Designing a nanobody against a Mesorhizobium DUF6894 protein

The target is a DUF6894 domain-containing protein from an unclassified Mesorhizobium, and the sequence used may be just one domain of it. The site spans a helix face, neighboring strands and a loop rich in acidic residues. The binder is a 119-residue nanobody. All structures and binding effects here are computed, and none comes from an experiment.

Target sequence: MPRYFFDFHNDGEESTDDEGSEWESQQDAIDEAVRALVEITRELLPGTQQKELALRVFDDARGPVATATIRFEVTT

Starting design: QVQLVESGGGLVQAGGTLKLSCAASGSLSISLTMAWYRQAPGKQRELVASISISGGTNYADSVKGRFTISKDNAENTLYLRMNSLKPEDTAVYYCKANPIDDSGAPEYWGQGTQVTVSS

Backbone model:
Amino acid sequence: MPRYFFDFHNDGEESTDDEGSEWESQQDAIDEAVRALVEITRELLPGTQQKELALRVFDDARGPVATATIRFEVTT
Amino acid sequence: QVQLVESGGGLVQAGGTLKLSCAASGSLSISLTMAWYRQAPGKQRELVASISISGGTNYADSVKGRFTISKDNAENTLYLRMNSLKPEDTAVYYCKANPIDDSGAPEYWGQGTQVTVSS
């Protein structure tokens, strides 16, 4: 199965995915990025006023595939 | 301060089964990934298996179909079930965690647990 990499972006802090994971298709990898990002938001958004979170998806050649992004803001 | 502690290693005959555990001490936040690595004498440390925050798994080709990675989020514990063990699986096995927040370190490693598979 093809391997994809998911780099995490948190308000300017970047975590590189050194392991990668195998997915049957590019669309399956994109869907995983969305599911993972949803789980991350549940952990990080409560208590924040503003946040930008993203997962950047790359193929095995480190070619860009997609970016899933959530921008969050509480205004009062 | 967070410490990862592996357990469950030991001596086993070829074809046998072991289950490794990795428990976090301290307040480790949810991890983006957790993984098992291993290092045999005279070799470089290699990825064995990983599991993502969403539950997606990845395995080295040499262990596919024989090893299973899992985690218990309630107990914050990572597991590796190893079936059909071969002498080539002999190594020190390390737990790795990559927390999703900036808790002072981008990654944490355990001290390792020895697995020895006799023929």
């Amino acid at each position: 199965m093809p391997r994809y990499f998911f780099d995490f972006h948190n308000d300017g802090e970047e975590s590189t995915d050194d392991e990668g994971s195998e997915w049957e298709s590019q669309q399956d990898a994109i869907d995983e990025a969305v599911r993972a990002l949803v789980e991350i938001t549940r952990e990080l958004l409560p208590g924040t006023q503003q946040k930008e979170l993203a997962l950047r998806v790359f193929d095995d050649a480190r070619g860009p595939v997609a970016t899933a992004t959530i921008r969050f803001e509480v205004t009062t | 301060q967070v410490q990862l502690v592996e357990s469950g290693g030991g001596l086993v005959q070829a074809g046998g089964t072991l289950k490794l555990s990795c428990a976090a001490s301290g307040s480790l936040s949810i991890s983006l990934t957790m993984a098992w690595y291993r290092q045999a004498p005279g070799k470089q440390r290699e990825l064995v298996a990983s599991i993502s925050i969403s539950g997606g798994t990845n395995y080295a080709d040499s262990v596919k179909g024989r090893f299973t990675i899992s985690k218990d989020n309630a107990e914050n514990t990572l597991y590796l079930r190893m079936n059909s063990l071969k002498p080539e699986d002999t190594a020190v096995y390390y737990c790795k965690a990559n927390p999703i927040d900036d808790s002072g370190a981008p990654e944490y490693w355990g001290q390792g647990t020895q697995v020895t598979v006799s023929s």

Numbering is sequential along each chain and follows no antibody scheme. Each step makes one mutation in the reference, the best design so far, which at first is the starting design.

The I100Y variant's predicted engagement with the target fades sharply. In the reference, I100 of the binder's CDR3 rests against target helix residues E43 and L44. With tyrosine, the complex cannot be placed reliably, so the idea that the ring is too bulky is only an inference.

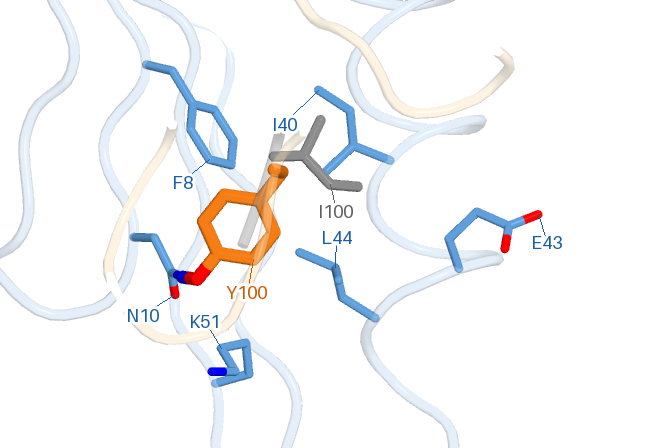
I100Y near target F8, I40, E43 and L44, with the old side chain gray, the new one orange and target residues blue. These views use one predicted model apiece and draw its polar contacts as dashes; the text follows the consensus of the predictions, so the two can differ.

Let's talk about L32M, in CDR1. It is predicted to hurt binding. Leucine lies against the target's hydrophobic F8 and I40, while the methionine variant has no dependable binding arrangement. Methionine is also nonpolar, so leucine's compact, branched shape may be what matters.

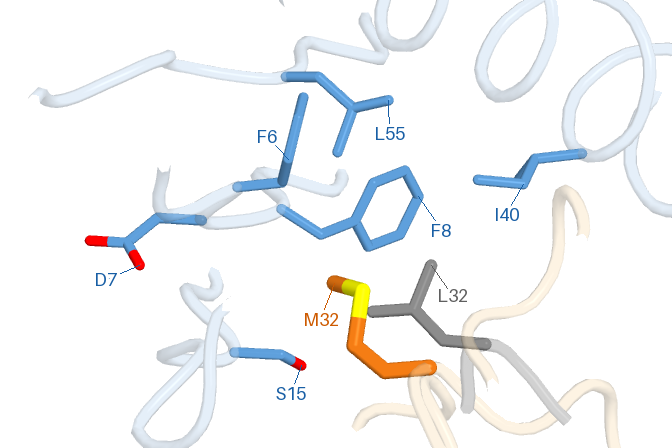
L32M with target F6, F8, I40 and L55.

According to the structural model, S52Y in CDR2 decreases binding. Serine hydrogen-bonds to target E32, whereas tyrosine touches F6 and hydrogen-bonds to D17. CDR3 also trades its contact with target E43 for others at F8 and S15. The new contacts apparently do not pay for those lost.

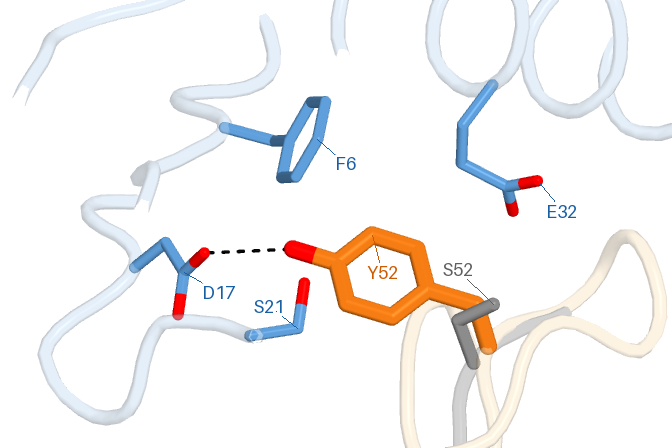
S52Y with target F6, D17, S21 and E32.

Should N58Y be made in CDR2, recognition of the target is expected to improve. Asparagine touches target S21 and hydrogen-bonds to the G20 backbone. Tyrosine instead lies against R3 and E22 and hydrogen-bonds to R3, plausibly because a flat ring with a polar tip suits these long, charged side chains.

Nearby, binder S50 takes over the bond to G20, T57 pairs backbone to backbone with target E22, and the binder's acidic D61 no longer sits near E22. Binder S52 loses its bond to E32, so that bond is evidently not essential. N58Y joins the reference.

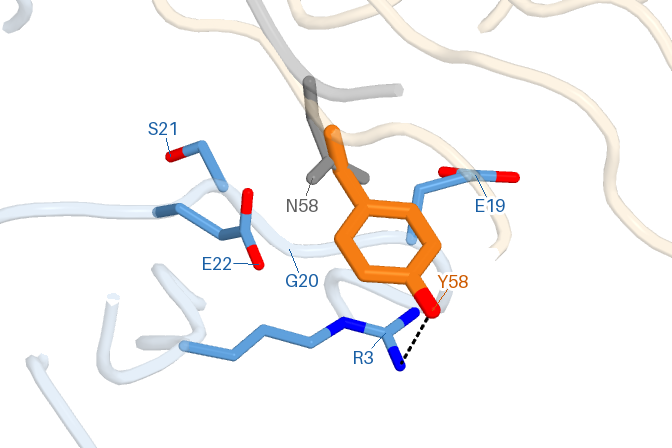
N58Y with target R3, G20, S21 and E22.

The I30L variant's engagement with the target likely remains steady. Either side chain at this CDR1 position leans on target E43, and binder L32 loses touch with I40 at no evident cost. The reference keeps isoleucine.

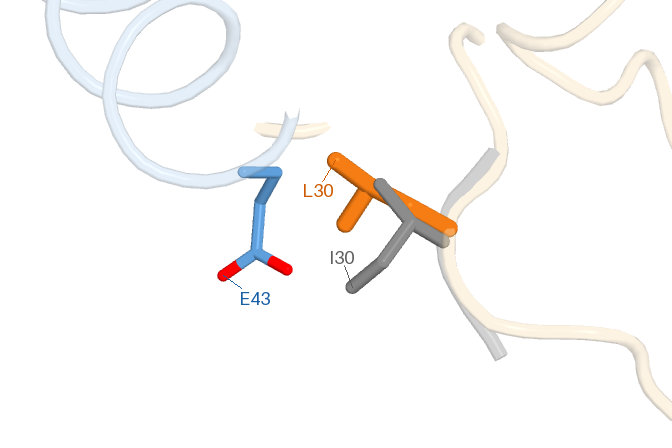
I30L beside target E43.

Next comes I30T, which leaves predicted binding about the same. The smaller, more polar threonine still meets target E43, suggesting that this position need not be strongly hydrophobic. CDR3 gains backbone hydrogen bonds to target N10 and S15 without a clear benefit, and the reference stands.

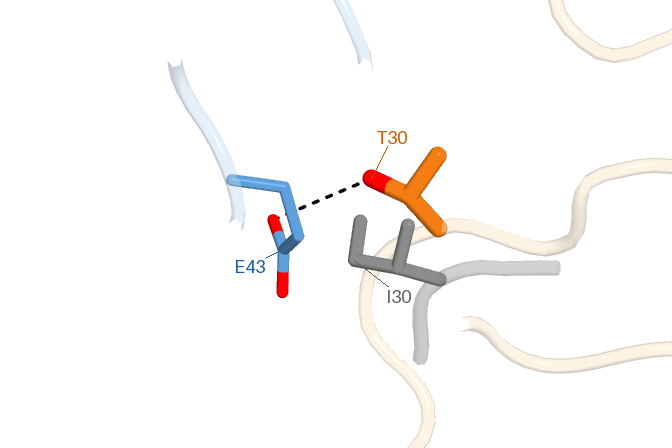
I30T beside target E43.

In the structural model, N98G in CDR3 greatly decreases binding. Asparagine only grazes target E19, yet the glycine variant yields no trustworthy complex. The contacts do not explain so large a loss, though glycine's flexibility might unsettle the loop.

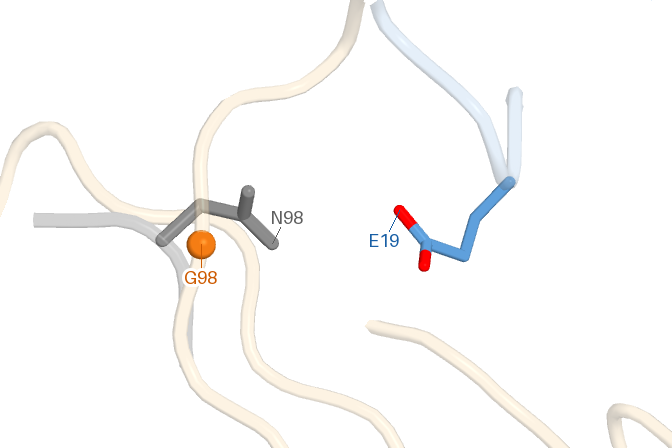
N98G near target E19, with the variant overlaid on the earlier design's pose.

With S50P in CDR2, recognition is expected to deteriorate severely. Serine sits against target E19 and hydrogen-bonds to the G20 backbone, while the proline variant's placement is uncertain. Proline has no hydroxyl or backbone NH to donate a hydrogen bond, and it may also distort the binder's strand.

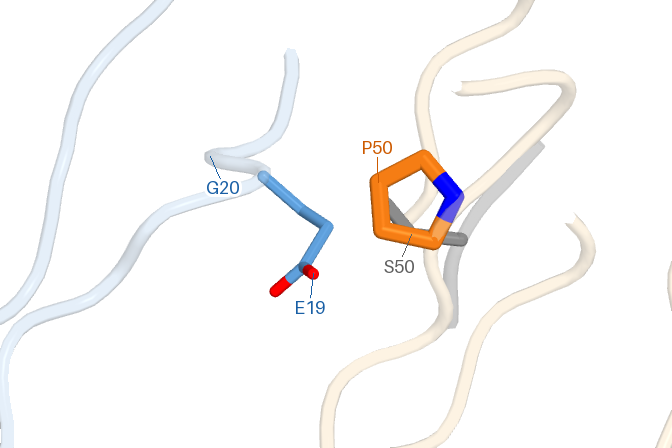
S50P near target E19 and G20, with the variant overlaid on the earlier design's pose.

The N98Q variant's engagement with the target likely intensifies. Where asparagine merely brushes target E19, glutamine hydrogen-bonds to the T16 backbone, presumably because its extra carbon brings the amide within reach. The backbones of binder D101 and D102 also bond to target N10, and binder I30 replaces L32 against I40. N98Q is carried forward alongside N58Y.

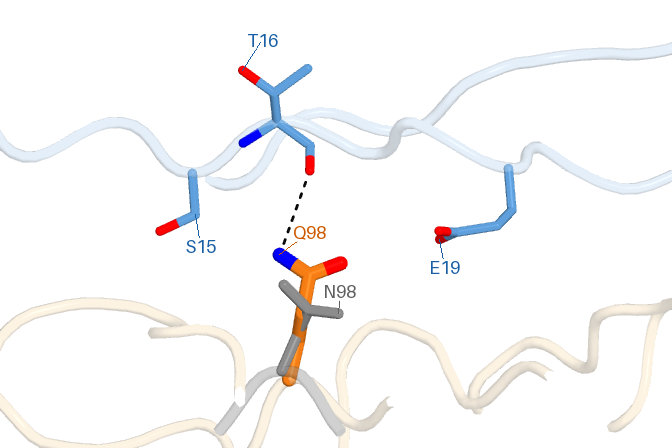
N98Q with target S15, T16 and E19.

Let's talk about Y58L. It is predicted to hurt binding badly. Leucine still touches target R3 and E22 and adds E19, but it cannot make tyrosine's hydrogen bond to R3. Binder I30 also leaves I40. Nonpolar bulk alone seems a poor match for this charged patch.

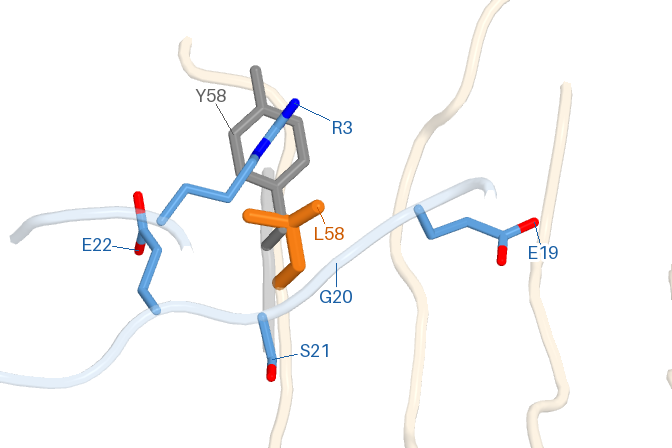
Y58L with target R3, E19 and E22.

According to the model, A105L in CDR3 decreases binding. Alanine's backbone hydrogen-bonds to target S15, while leucine spreads against F8, E13, E14 and S15 without that bond. Binder Q98 switches from T16 to S15, and I100 loses F8. The larger side chain probably displaces the loop, so touching more of the target need not help.

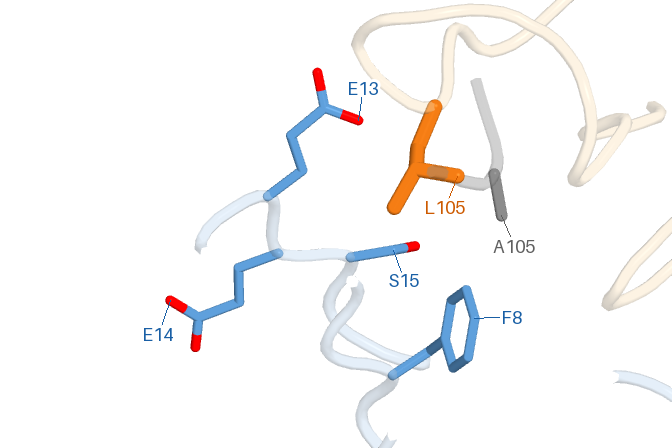
A105L with target F8, E13, E14 and S15.

Should A105G be made, recognition is expected to deteriorate. Alanine's bond to target S15 gives way to no lasting contact, and the bonds from binder Q98 to T16 and D101 to N10 disappear too. Glycine could in principle make the same backbone bond, so alanine may help by steadying the loop without crowding it.

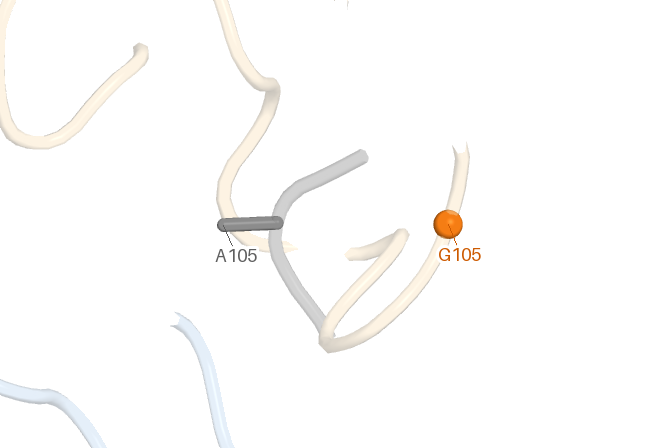
A105G, with the old binder overlaid on the new pose and no target residue near enough to draw.

The L32F variant's predicted engagement falls steeply. Leucine now rests on target F8 and S15, whereas phenylalanine meets F6, D17, I40 and L55. Although that is a largely hydrophobic setting, binder I100 loses F8, I30 loses I40 and D101 loses its bond to N10. As with methionine, shape seems to count, and the ring may push neighboring loops out of place.

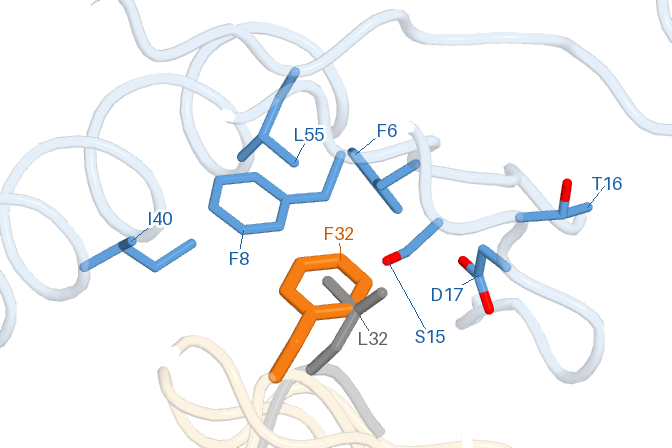
L32F with target F6, F8, S15, D17, I40 and L55.

Consider Y58R, which is predicted to weaken binding greatly. Arginine touches target R3 and E19 and hydrogen-bonds to the E19 backbone, but gives up tyrosine's bond to R3 and its contact with E22. It also puts a positive charge beside R3, and repulsion is a likely cost even on this generally acidic surface.

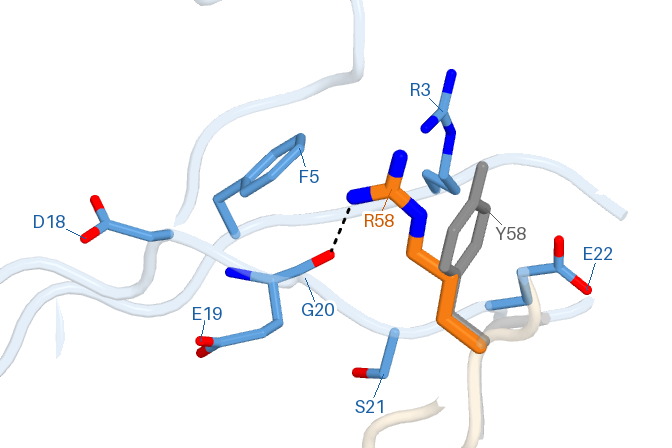
Y58R with target R3, E19 and E22.

The structural model has T33A, in CDR1, decreasing binding. Threonine hydrogen-bonds to target E19, which alanine hardly reaches. Binder K96 also stops nestling against E19, I100 loses F8, and D102 comes near the like-charged target E13. The hydroxyl appears to be a useful part of the polar network around E19.

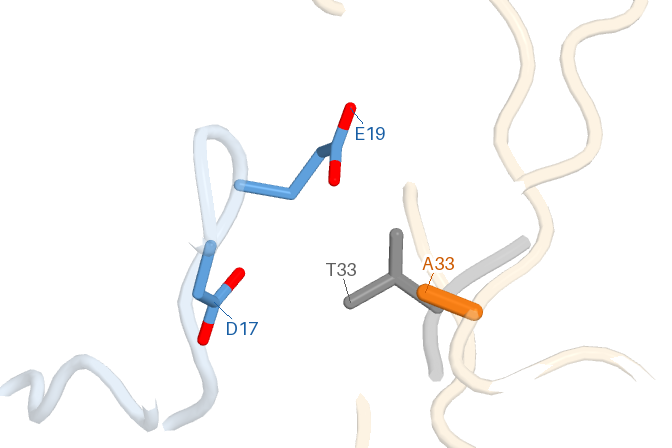
T33A with target D17 and E19.

If I100V is made, recognition is expected to continue essentially unaltered. In the current reference, isoleucine sits against target F8, I40 and L44, and valine reaches the same residues despite being a carbon smaller. Either branched side chain seems to fit this hydrophobic patch. Isoleucine stays.

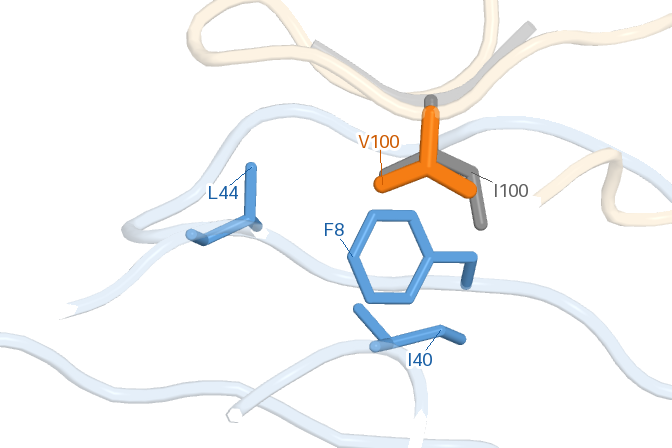
I100V with target F8, I40 and L44.

The I100W variant's engagement likely fades a great deal. Tryptophan keeps target F8 and L44 but exchanges I40 for N10. The hydrogen bonds from binder Q98 to T16, D102 to N10 and A105 to S15 are lost, though Q98 finds S15. Together with the tyrosine result, this suggests that a large ring keeps CDR3 from seating properly.

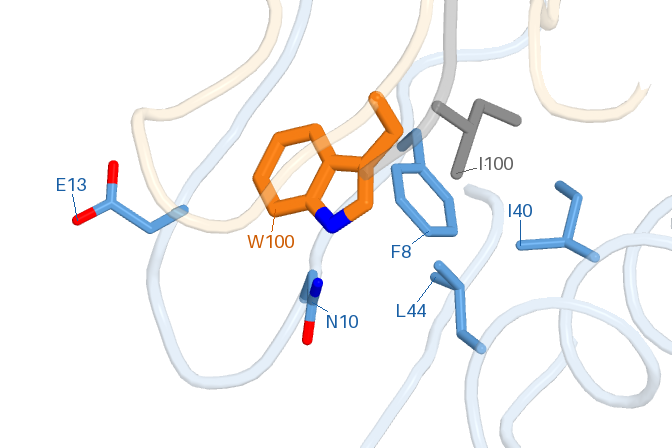
I100W with target F8, N10, I40 and L44.

Let's talk about Y58H. It makes little difference to predicted binding. Histidine, like tyrosine, lies against target R3 and hydrogen-bonds to it, and it bonds to E22 as well. Binder I30 loses I40 here without a penalty, so that loss is a weak explanation for other results. A polar aromatic ring seems to be what works at 58, and the reference keeps tyrosine.

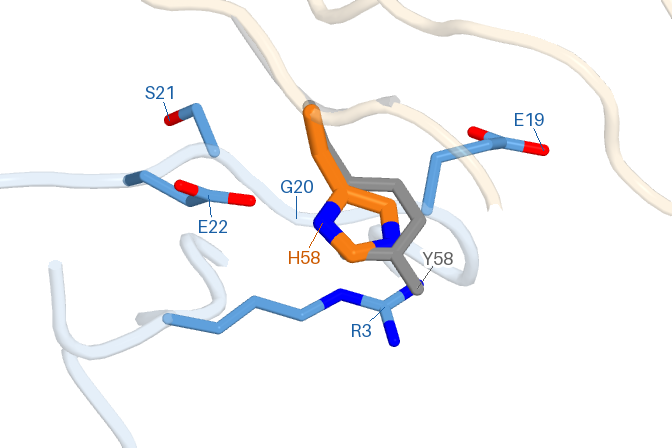
Y58H with target R3 and E22.

The best design overall carries N58Y and N98Q. It is predicted to bind far better than the starting design, and its interface is modelled with confidence.

Final design: QVQLVESGGGLVQAGGTLKLSCAASGSLSISLTMAWYRQAPGKQRELVASISISGGTYYADSVKGRFTISKDNAENTLYLRMNSLKPEDTAVYYCKAQPIDDSGAPEYWGQGTQVTVSS

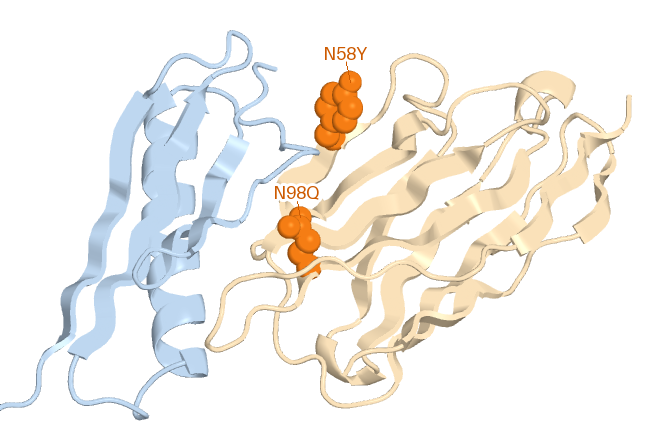
The whole final complex, with the target pale blue, the binder pale orange and side chains that differ from the start as orange spheres.

For the target's hydrophobic patch at F8, I40 and L44, the predictions favor compact, branched side chains: leucine at binder position 32 and isoleucine or valine at 100. Position 30, beside target E43, accepts isoleucine, leucine or threonine. Along target N10, S15 and T16, they favor a CDR3 that makes backbone hydrogen bonds, with glutamine at 98 and alanine at 105.

The acidic loop is best met by polar partners. In the final model, binder T33 and Y37 hydrogen-bond to target E19 and S50 to G20, while K96 forms salt bridges with D18 and E19, and K64 with E22, although Y37 and the lysines are untested by mutation. Beside target R3, the predictions favor tyrosine or histidine at 58. They argue against large rings at 32, 52 and 100, methionine at 32, alanine at 33, proline at 50, leucine or arginine at 58, glycine at 98 or 105, and leucine at 105.